The target is an anti-sigma F factor antagonist from Eubacteriales, a member of a protein family that helps regulate bacterial sporulation. The site in question is a patch of helical surface with its adjoining loops, and the binder is a nanobody.

Target sequence: MKIECKKINRTLLVKLYGEIDHHYTEDIRDKIDREFNKQGCNNIILDFEDVGFMDSSGIGMIIGRYKIAQEKGGKACAFGLKDNAKRIFDMSGLNKLIACFQTKEEAINSI

Starting nanobody: QVQLVESGGGLVQPGRSLRLSCAASGYDIEYAVMAWYRQAPGKQRELVASINFLDETEYADSVKGRFTISRDNGKNTVYLQMNSLKPEDTAVYYCNVVGENYWGQGTQVTVSS

The predicted pose of the binder on its target:
């Protein structure tokens, strides 16, 4: 499990790699929250292009980041979900809170 | 570490009701997609019902209108209310966190005269 953060204007772009499960979600939360506050962002974009698996603990991680962005008056969205991760995202109902796009460009343009 | 414990099964006559419980420990179910599956002898395990964090539910056609899934986040527990039970509902019932490999031992439901 690997995570990379990059600031684009007032948006934190977070790229996730590998499998997102309950073993890693605490560390993922802490790193994202630290970077979000440190960089002075109000929006979050989650890049799932290299995520092959996600469980329900990943859903809670995403919801928490959505709430943090909302507290700053910002938005959260995702892109690149496929296979199992897409299925879990949709079944969870997250697609009603967080827009999901196919490409990075679409996600950036939506903010 | 994660443990799911099903209970509430038993032997009942057709037309009766049972309520199954699934107590989770080591895992917070609040944001999970929780599901009940069942497996009859010689058959594949099938999805019976699911519930997401928005309390949106899905049901297999064979149980729609008779079964109700619900959750109590304060007790970290998921329920399956099974009404108007039929012999075809006979199976071992399992709860599961959807997308994960956490399974309990299941609880036997037998519907027979």
């Amino acid at each position: 499990m690997k995570i990379e953060c990059k600031k684009i204007n007032r948006t934190l772009l977070v790229k996730l790699y590998g499998e997102i499960d309950h073993h890693y979600t605490e560390d993922i939360r802490d790193k994202i929250d630290r970077e979000f506050n440190k960089q002075g962002c109000n929006n979050i974009i989650l890049d799932f292009e290299d995520v092959g698996f996600m469980d329900s603990s990943g859903i809670g991680m995403i919801i928490g980041r959505y709430k943090i962005a909302q507290e700053k008056g910002g938005k959260a969205c995702a892109f690149g979900l496929k296979d199992n991760a897409k299925r879990i995202f949709d079944m969870s109902g997250l697609n009603k809170l967080i827009a999901c796009f196919q490409t990075k460009e679409e996600a950036i343009n939506s903010i | 570490q994660v443990q799911l414990v099903e209970s509430g099964g038993g032997l009942v006559q057709p037309g009766r009701s049972l309520r199954l419980s699934c107590a989770a420990s080591g895992y917070d179910i609040e944001y999970a997609v929780m599901a009940w599956y069942r497996q009859a002898p010689g058959k594949q395990r099938e999805l019976v019902a699911s519930i997401n964090f928005l309390d949106e539910t899905e049901y297999a056609d064979s149980v729609k209108g008779r079964f109700t899934i619900s959750r109590d986040n304060g007790k970290n527990t998921v329920y399956l209310q099974m009404n108007s039970l039929k012999p075809e509902d006979t199976a071992v019932y399992y709860c599961n966190v959807v997308g994960e490999n956490y399974w309990g031992q299941g609880t036997q439901v037998t519907v027979s005269s």

Residues are numbered sequentially along each chain, not by an antibody convention. Every structure and binding outcome here comes from computation, with no experimental measurement behind it. Each mutant is made from, and compared with, the best design so far, called the parent sequence. The starting nanobody cannot be placed on the target with confidence.

The first mutant combines G99S and Y102F, both in CDR3, and is predicted to be neutral. In its model S99 rests against the target's D55 and I88, while F102 makes no consistent contact. That brings no clear advantage, so neither change is kept.

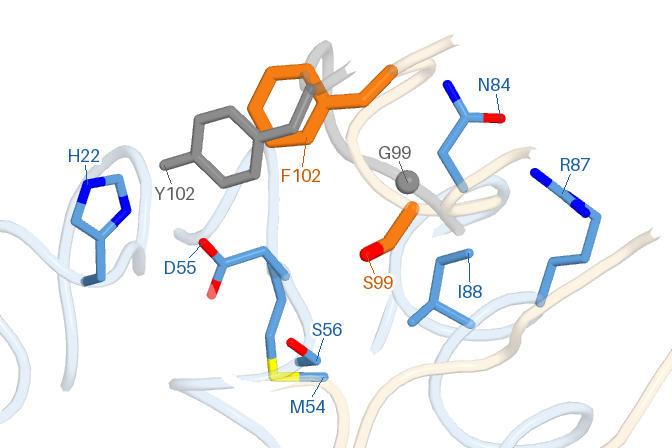
G99S and Y102F near target D55, I88 and H22, with old side chains in gray, new ones in orange and target residues in blue. The close-ups each come from a single predicted structure, whose polar contacts are dashed; a bond that most other predictions lack is treated as absent in the text.

F53Y in CDR2, together with G99L, outperforms the start in silico by a wide margin. Y53 lies against the target's I63 and forms a backbone-to-backbone hydrogen bond with its S92, while L99 meets target R87, I88 and M91. Leucine plausibly supplies nonpolar surface that glycine lacks, but the credit cannot be divided between the changes. Both enter the parent sequence.

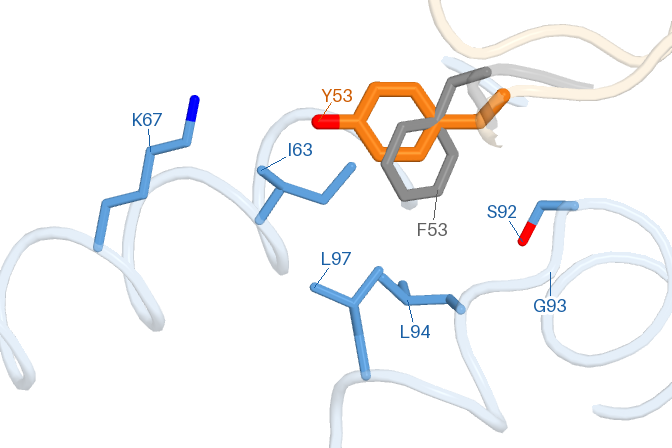
F53Y with target I63, K67 and S92.

With L54E in CDR2, computed binding goes down sharply. The leucine sits against the target's G93, K96 and L97, and the glutamate mutant has no reliable pose. A nearby lysine might seem to invite an acid, but this spot probably needs nonpolar contact with L97 and the hydrocarbon stem of K96.

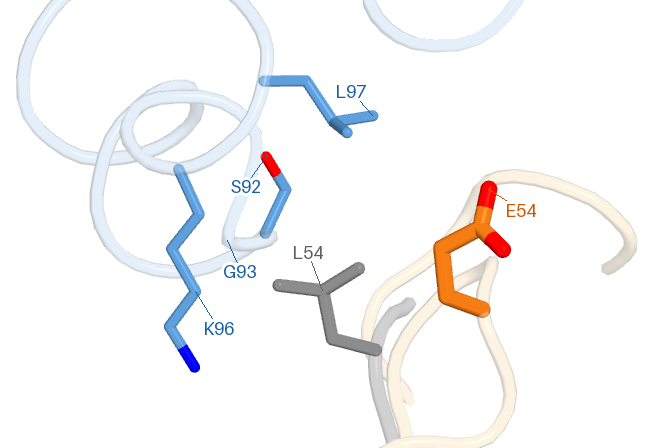
L54E beside target G93, K96 and L97.

Y102F, now on its own, is predicted to be deleterious. The tyrosine only grazes the target's H22, and phenylalanine finds no lasting partner. The binder's V98 also loses contact with target M91, so the hydroxyl may matter indirectly, through the way CDR3 sits.

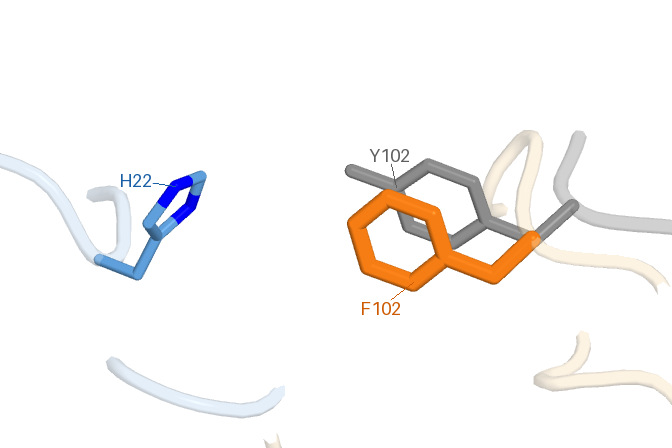
Y102F near target H22.

Y27D, in CDR1, gives a better predicted binder and is carried forward. The tyrosine's hydrogen bond to target S56 disappears, and the aspartate has no stable contact. The binder's L99 gains the target's D55, but Y31 loses target I59, L54 loses target L97, and Y53 gives up its backbone bond to target S92. These contacts do not explain the gain.

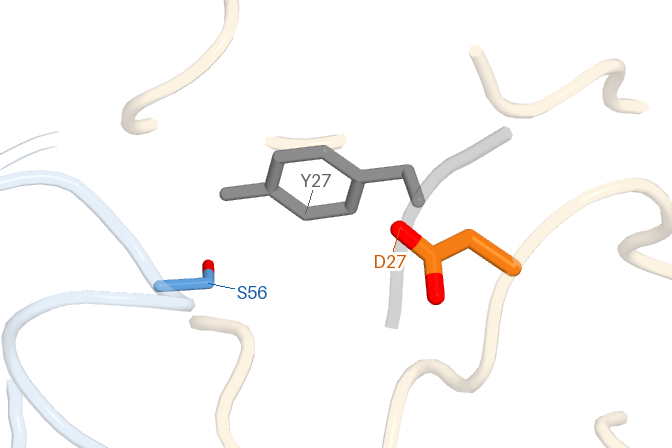
Y27D near target S56.

The CDR2 change N52I is computed to be strongly unfavorable. Asparagine hydrogen-bonds to the backbone of target M91 and leans on S92; isoleucine keeps only the S92 contact. The binder's V33 loses target M91 and L54 loses target G93, although L99 picks up M91. The likely cost is a backbone polar group left without its partner.

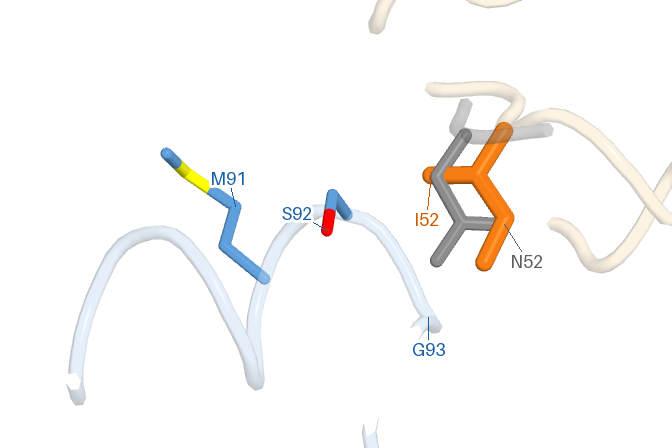
N52I with target M91, S92 and G93.

A mutant carrying L54F and E100K underperforms badly in silico. No dependable pose remains. In the parent sequence, L54 touches target G93 and K96, while E100 in CDR3 lies against target D55 and S56 and hydrogen-bonds to both the side chain and backbone of S56. Lysine would remove the like-charge pairing with D55, but cannot accept those bonds, and phenylalanine may be too bulky. Either could be responsible.

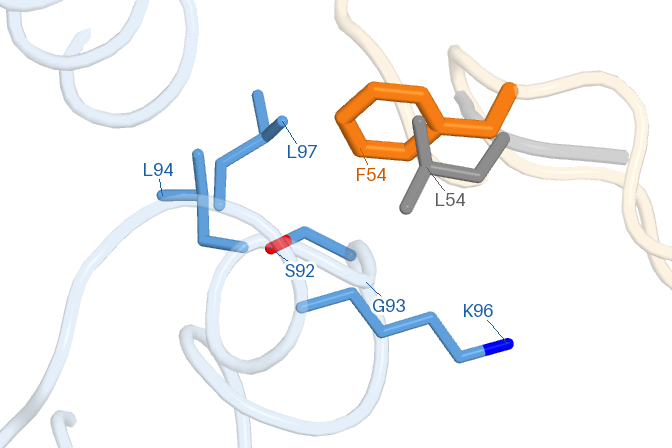
L54F beside target G93, K96 and L97.

L99E makes a much poorer predicted binder. Leucine contacts the target's D55 and I88, whereas glutamate contacts D55 and I59. A carboxylate between an acid and a hydrophobic side chain is probably costly, and new contacts from binder E56 to target K96 and binder V98 to target M91 do not compensate.

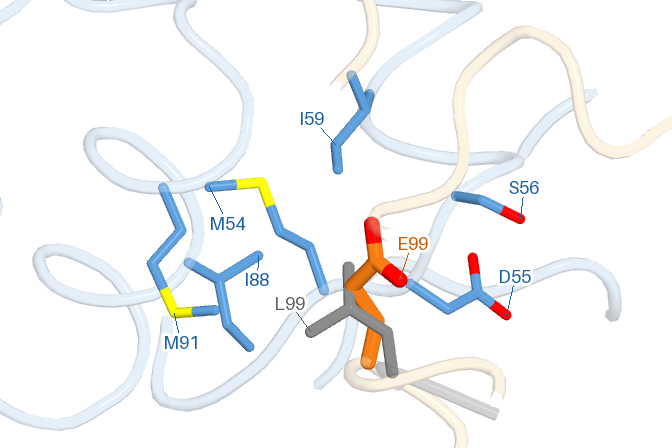
L99E among target D55, I59 and I88.

Computed binding falls steeply with Y53H. Histidine retains the contact with target I63, adds G93 and hydrogen-bonds to the backbone of S92, so the contacts alone would not suggest a loss. Perhaps the smaller, more polar ring covers I63 less well than tyrosine does.

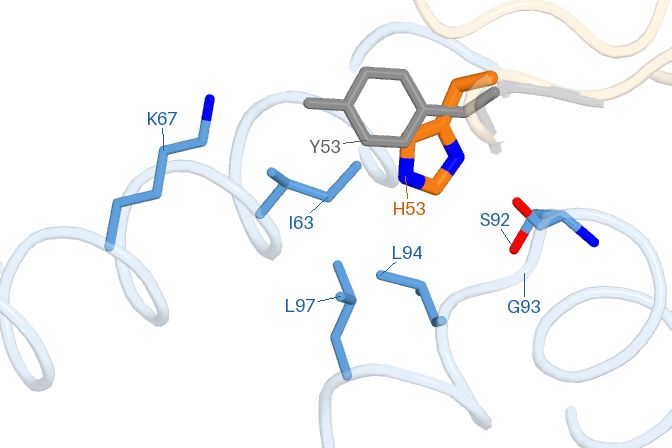
Y53H near target I63, S92 and G93.

Pairing Y53E with L99W is predicted to be highly deleterious. The model no longer settles on a pose. The pair puts a charge where Y53 meets target I63 and a very large ring where L99 meets target D55 and I88, and this mutant cannot separate the two effects.

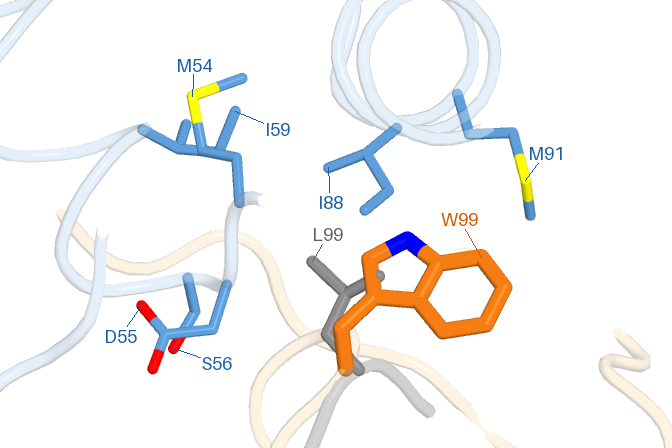
L99W with target D55, I88 and M91.

Y31V, in CDR1, underperforms the parent sequence in silico. Valine touches the same target residues as tyrosine, G60 and I63. Glycine leaves an open patch on a helix, and a broad ring probably covers it better than a short, branched side chain.

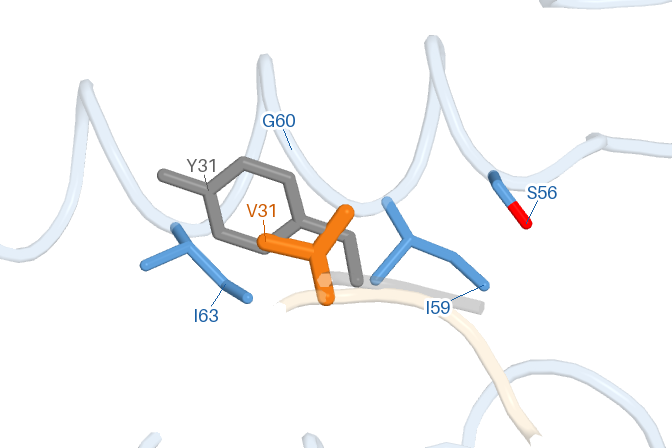
Y31V against target G60 and I63.

Y53E alone is computed to be very unfavorable. The tyrosine's contact with target I63 goes, and with it any confident pose, consistent with a charge being unwelcome on this nonpolar surface. This change is enough to account for the earlier double mutant's result, which leaves tryptophan at 99 unjudged.

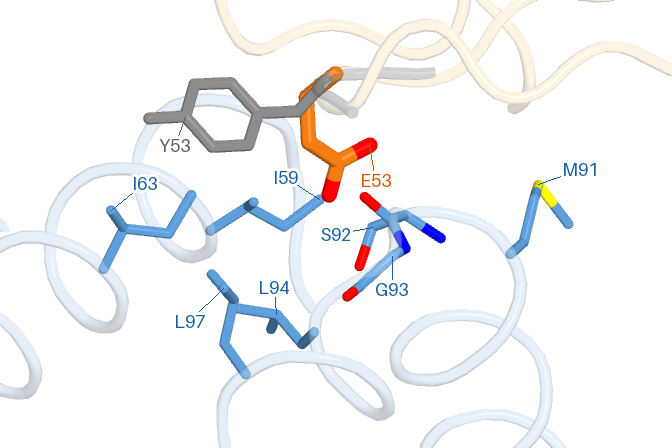
Y53E laid onto the earlier design's pose, near target I59, I63 and S92.

L99I is predicted to be beneficial and joins the parent sequence. Isoleucine keeps the contacts with target D55 and I88 and also reaches the target's F53, while the binder's L54 regains target L97. Size and hydrophobicity are essentially unchanged, so the gain probably comes from shape, with branching closer to the backbone fitting this spot better.

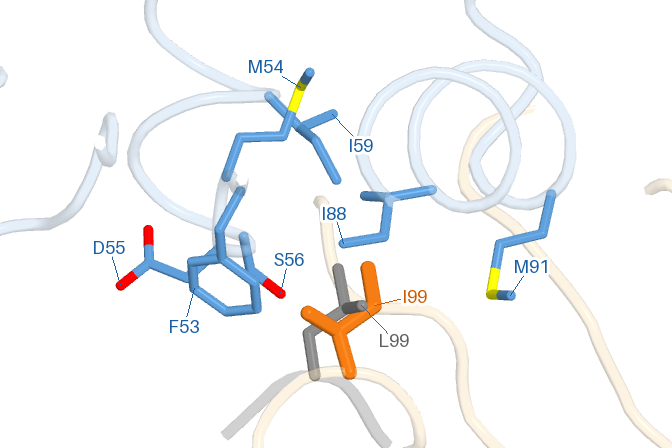
L99I among target F53, D55 and I88.

With Y31I, computed binding goes down. Isoleucine adds the target's I59 to the existing contacts with G60 and I63, yet the extra neighbor does not pay off. As with valine, the inference is that a branched aliphatic group is an imperfect substitute for the tyrosine ring.

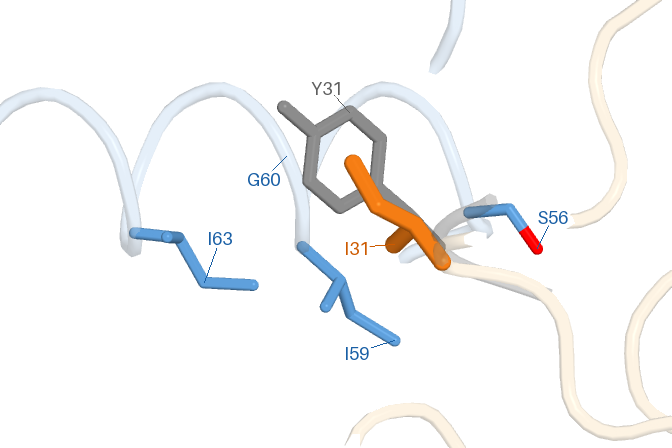
Y31I against target I59, G60 and I63.

A32K in CDR1, combined with E100L, yields a far poorer predicted binder. The mutant cannot be positioned reliably. The small A32 just brushes target S56, so lysine may crowd that spot, and leucine cannot make E100's hydrogen bonds to the same serine. Their separate contributions are unknown.

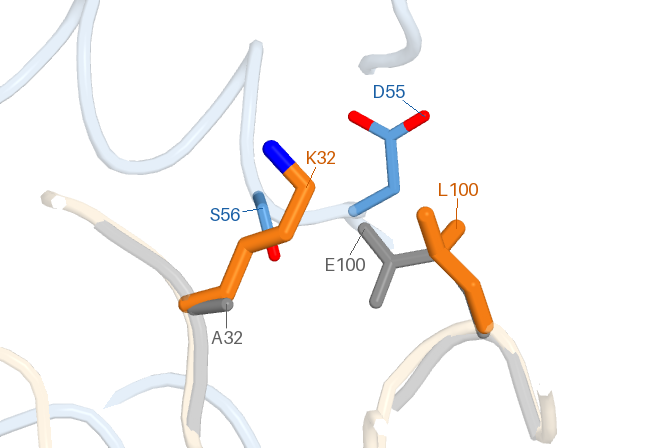
E100L and A32K laid onto the earlier design's pose, near target D55 and S56.

Y31D with E100D is computed to be markedly unfavorable. D31 still touches target G60 and I63, and D100 keeps the hydrogen bonds to target S56 and stays close to the like charge of D55. The binder's I99 trades target F53 for M91, and its E56 gains a contact with target K96. A charge on the nonpolar helix face or a shorter reach at 100 could each be to blame.

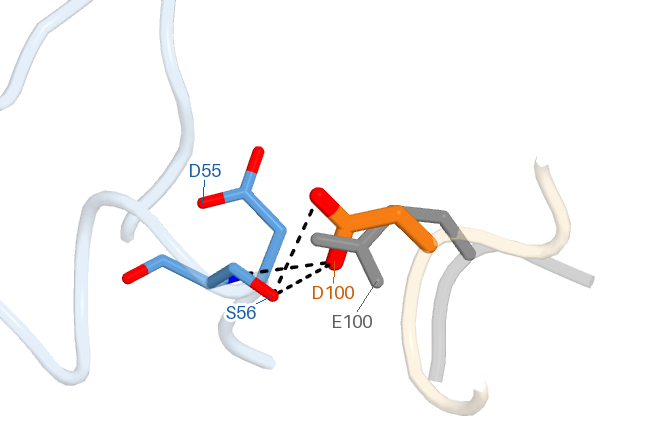
E100D beside target D55 and S56.

L54H underperforms in silico. Histidine keeps only the contact with target K96, losing G93 and L97, and a new contact between binder E56 and target K96 does not make up for it. Like the glutamate result, this suggests that the position prefers a nonpolar side chain.

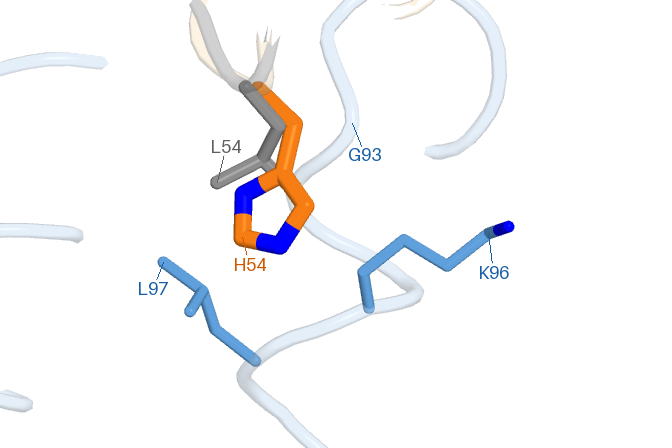
L54H with target G93, K96 and L97.

The best design overall is the parent sequence established by L99I. It differs from the start by Y27D, F53Y and G99I, has a confidently modelled interface, and is a far better predicted binder.

Final nanobody: QVQLVESGGGLVQPGRSLRLSCAASGDDIEYAVMAWYRQAPGKQRELVASINYLDETEYADSVKGRFTISRDNGKNTVYLQMNSLKPEDTAVYYCNVVIENYWGQGTQVTVSS

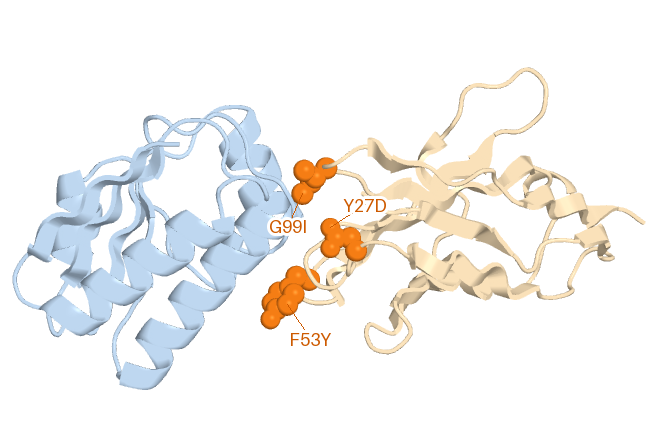
The whole final complex, with the target in pale blue, the binder in pale orange and the side chains that differ from the start as orange spheres.

For this target, the predictions favor shaped nonpolar contacts supported by well-placed polar groups. Tyrosines at binder positions 31 and 53 cover the helix bearing target G60 and I63, and in the final model Y53 also hydrogen-bonds to target K67. Aliphatic side chains take the neighboring surfaces: V33 on target M91 and S92, L54 on target G93, K96 and L97, and I99, preferred over leucine, on target F53, D55 and I88.

Among the polar positions, the models favor asparagine at 52, bonded to the backbone of target M91. Glutamate at 100 bonds to target S56 despite the nearby D55, and seems worth keeping, though it is only ever changed alongside another residue. The binder's E56 forms a salt bridge with target K96, but its value is untested. At the margins, aspartate is preferred to tyrosine at 27, and tyrosine to phenylalanine at 102.

The predictions argue against glutamate at 53, 54 or 99, histidine at 53 or 54, valine or isoleucine at 31, and isoleucine at 52. Touching more target residues does not by itself improve computed binding; the side chain's shape and polarity appear to need to match the surface it covers.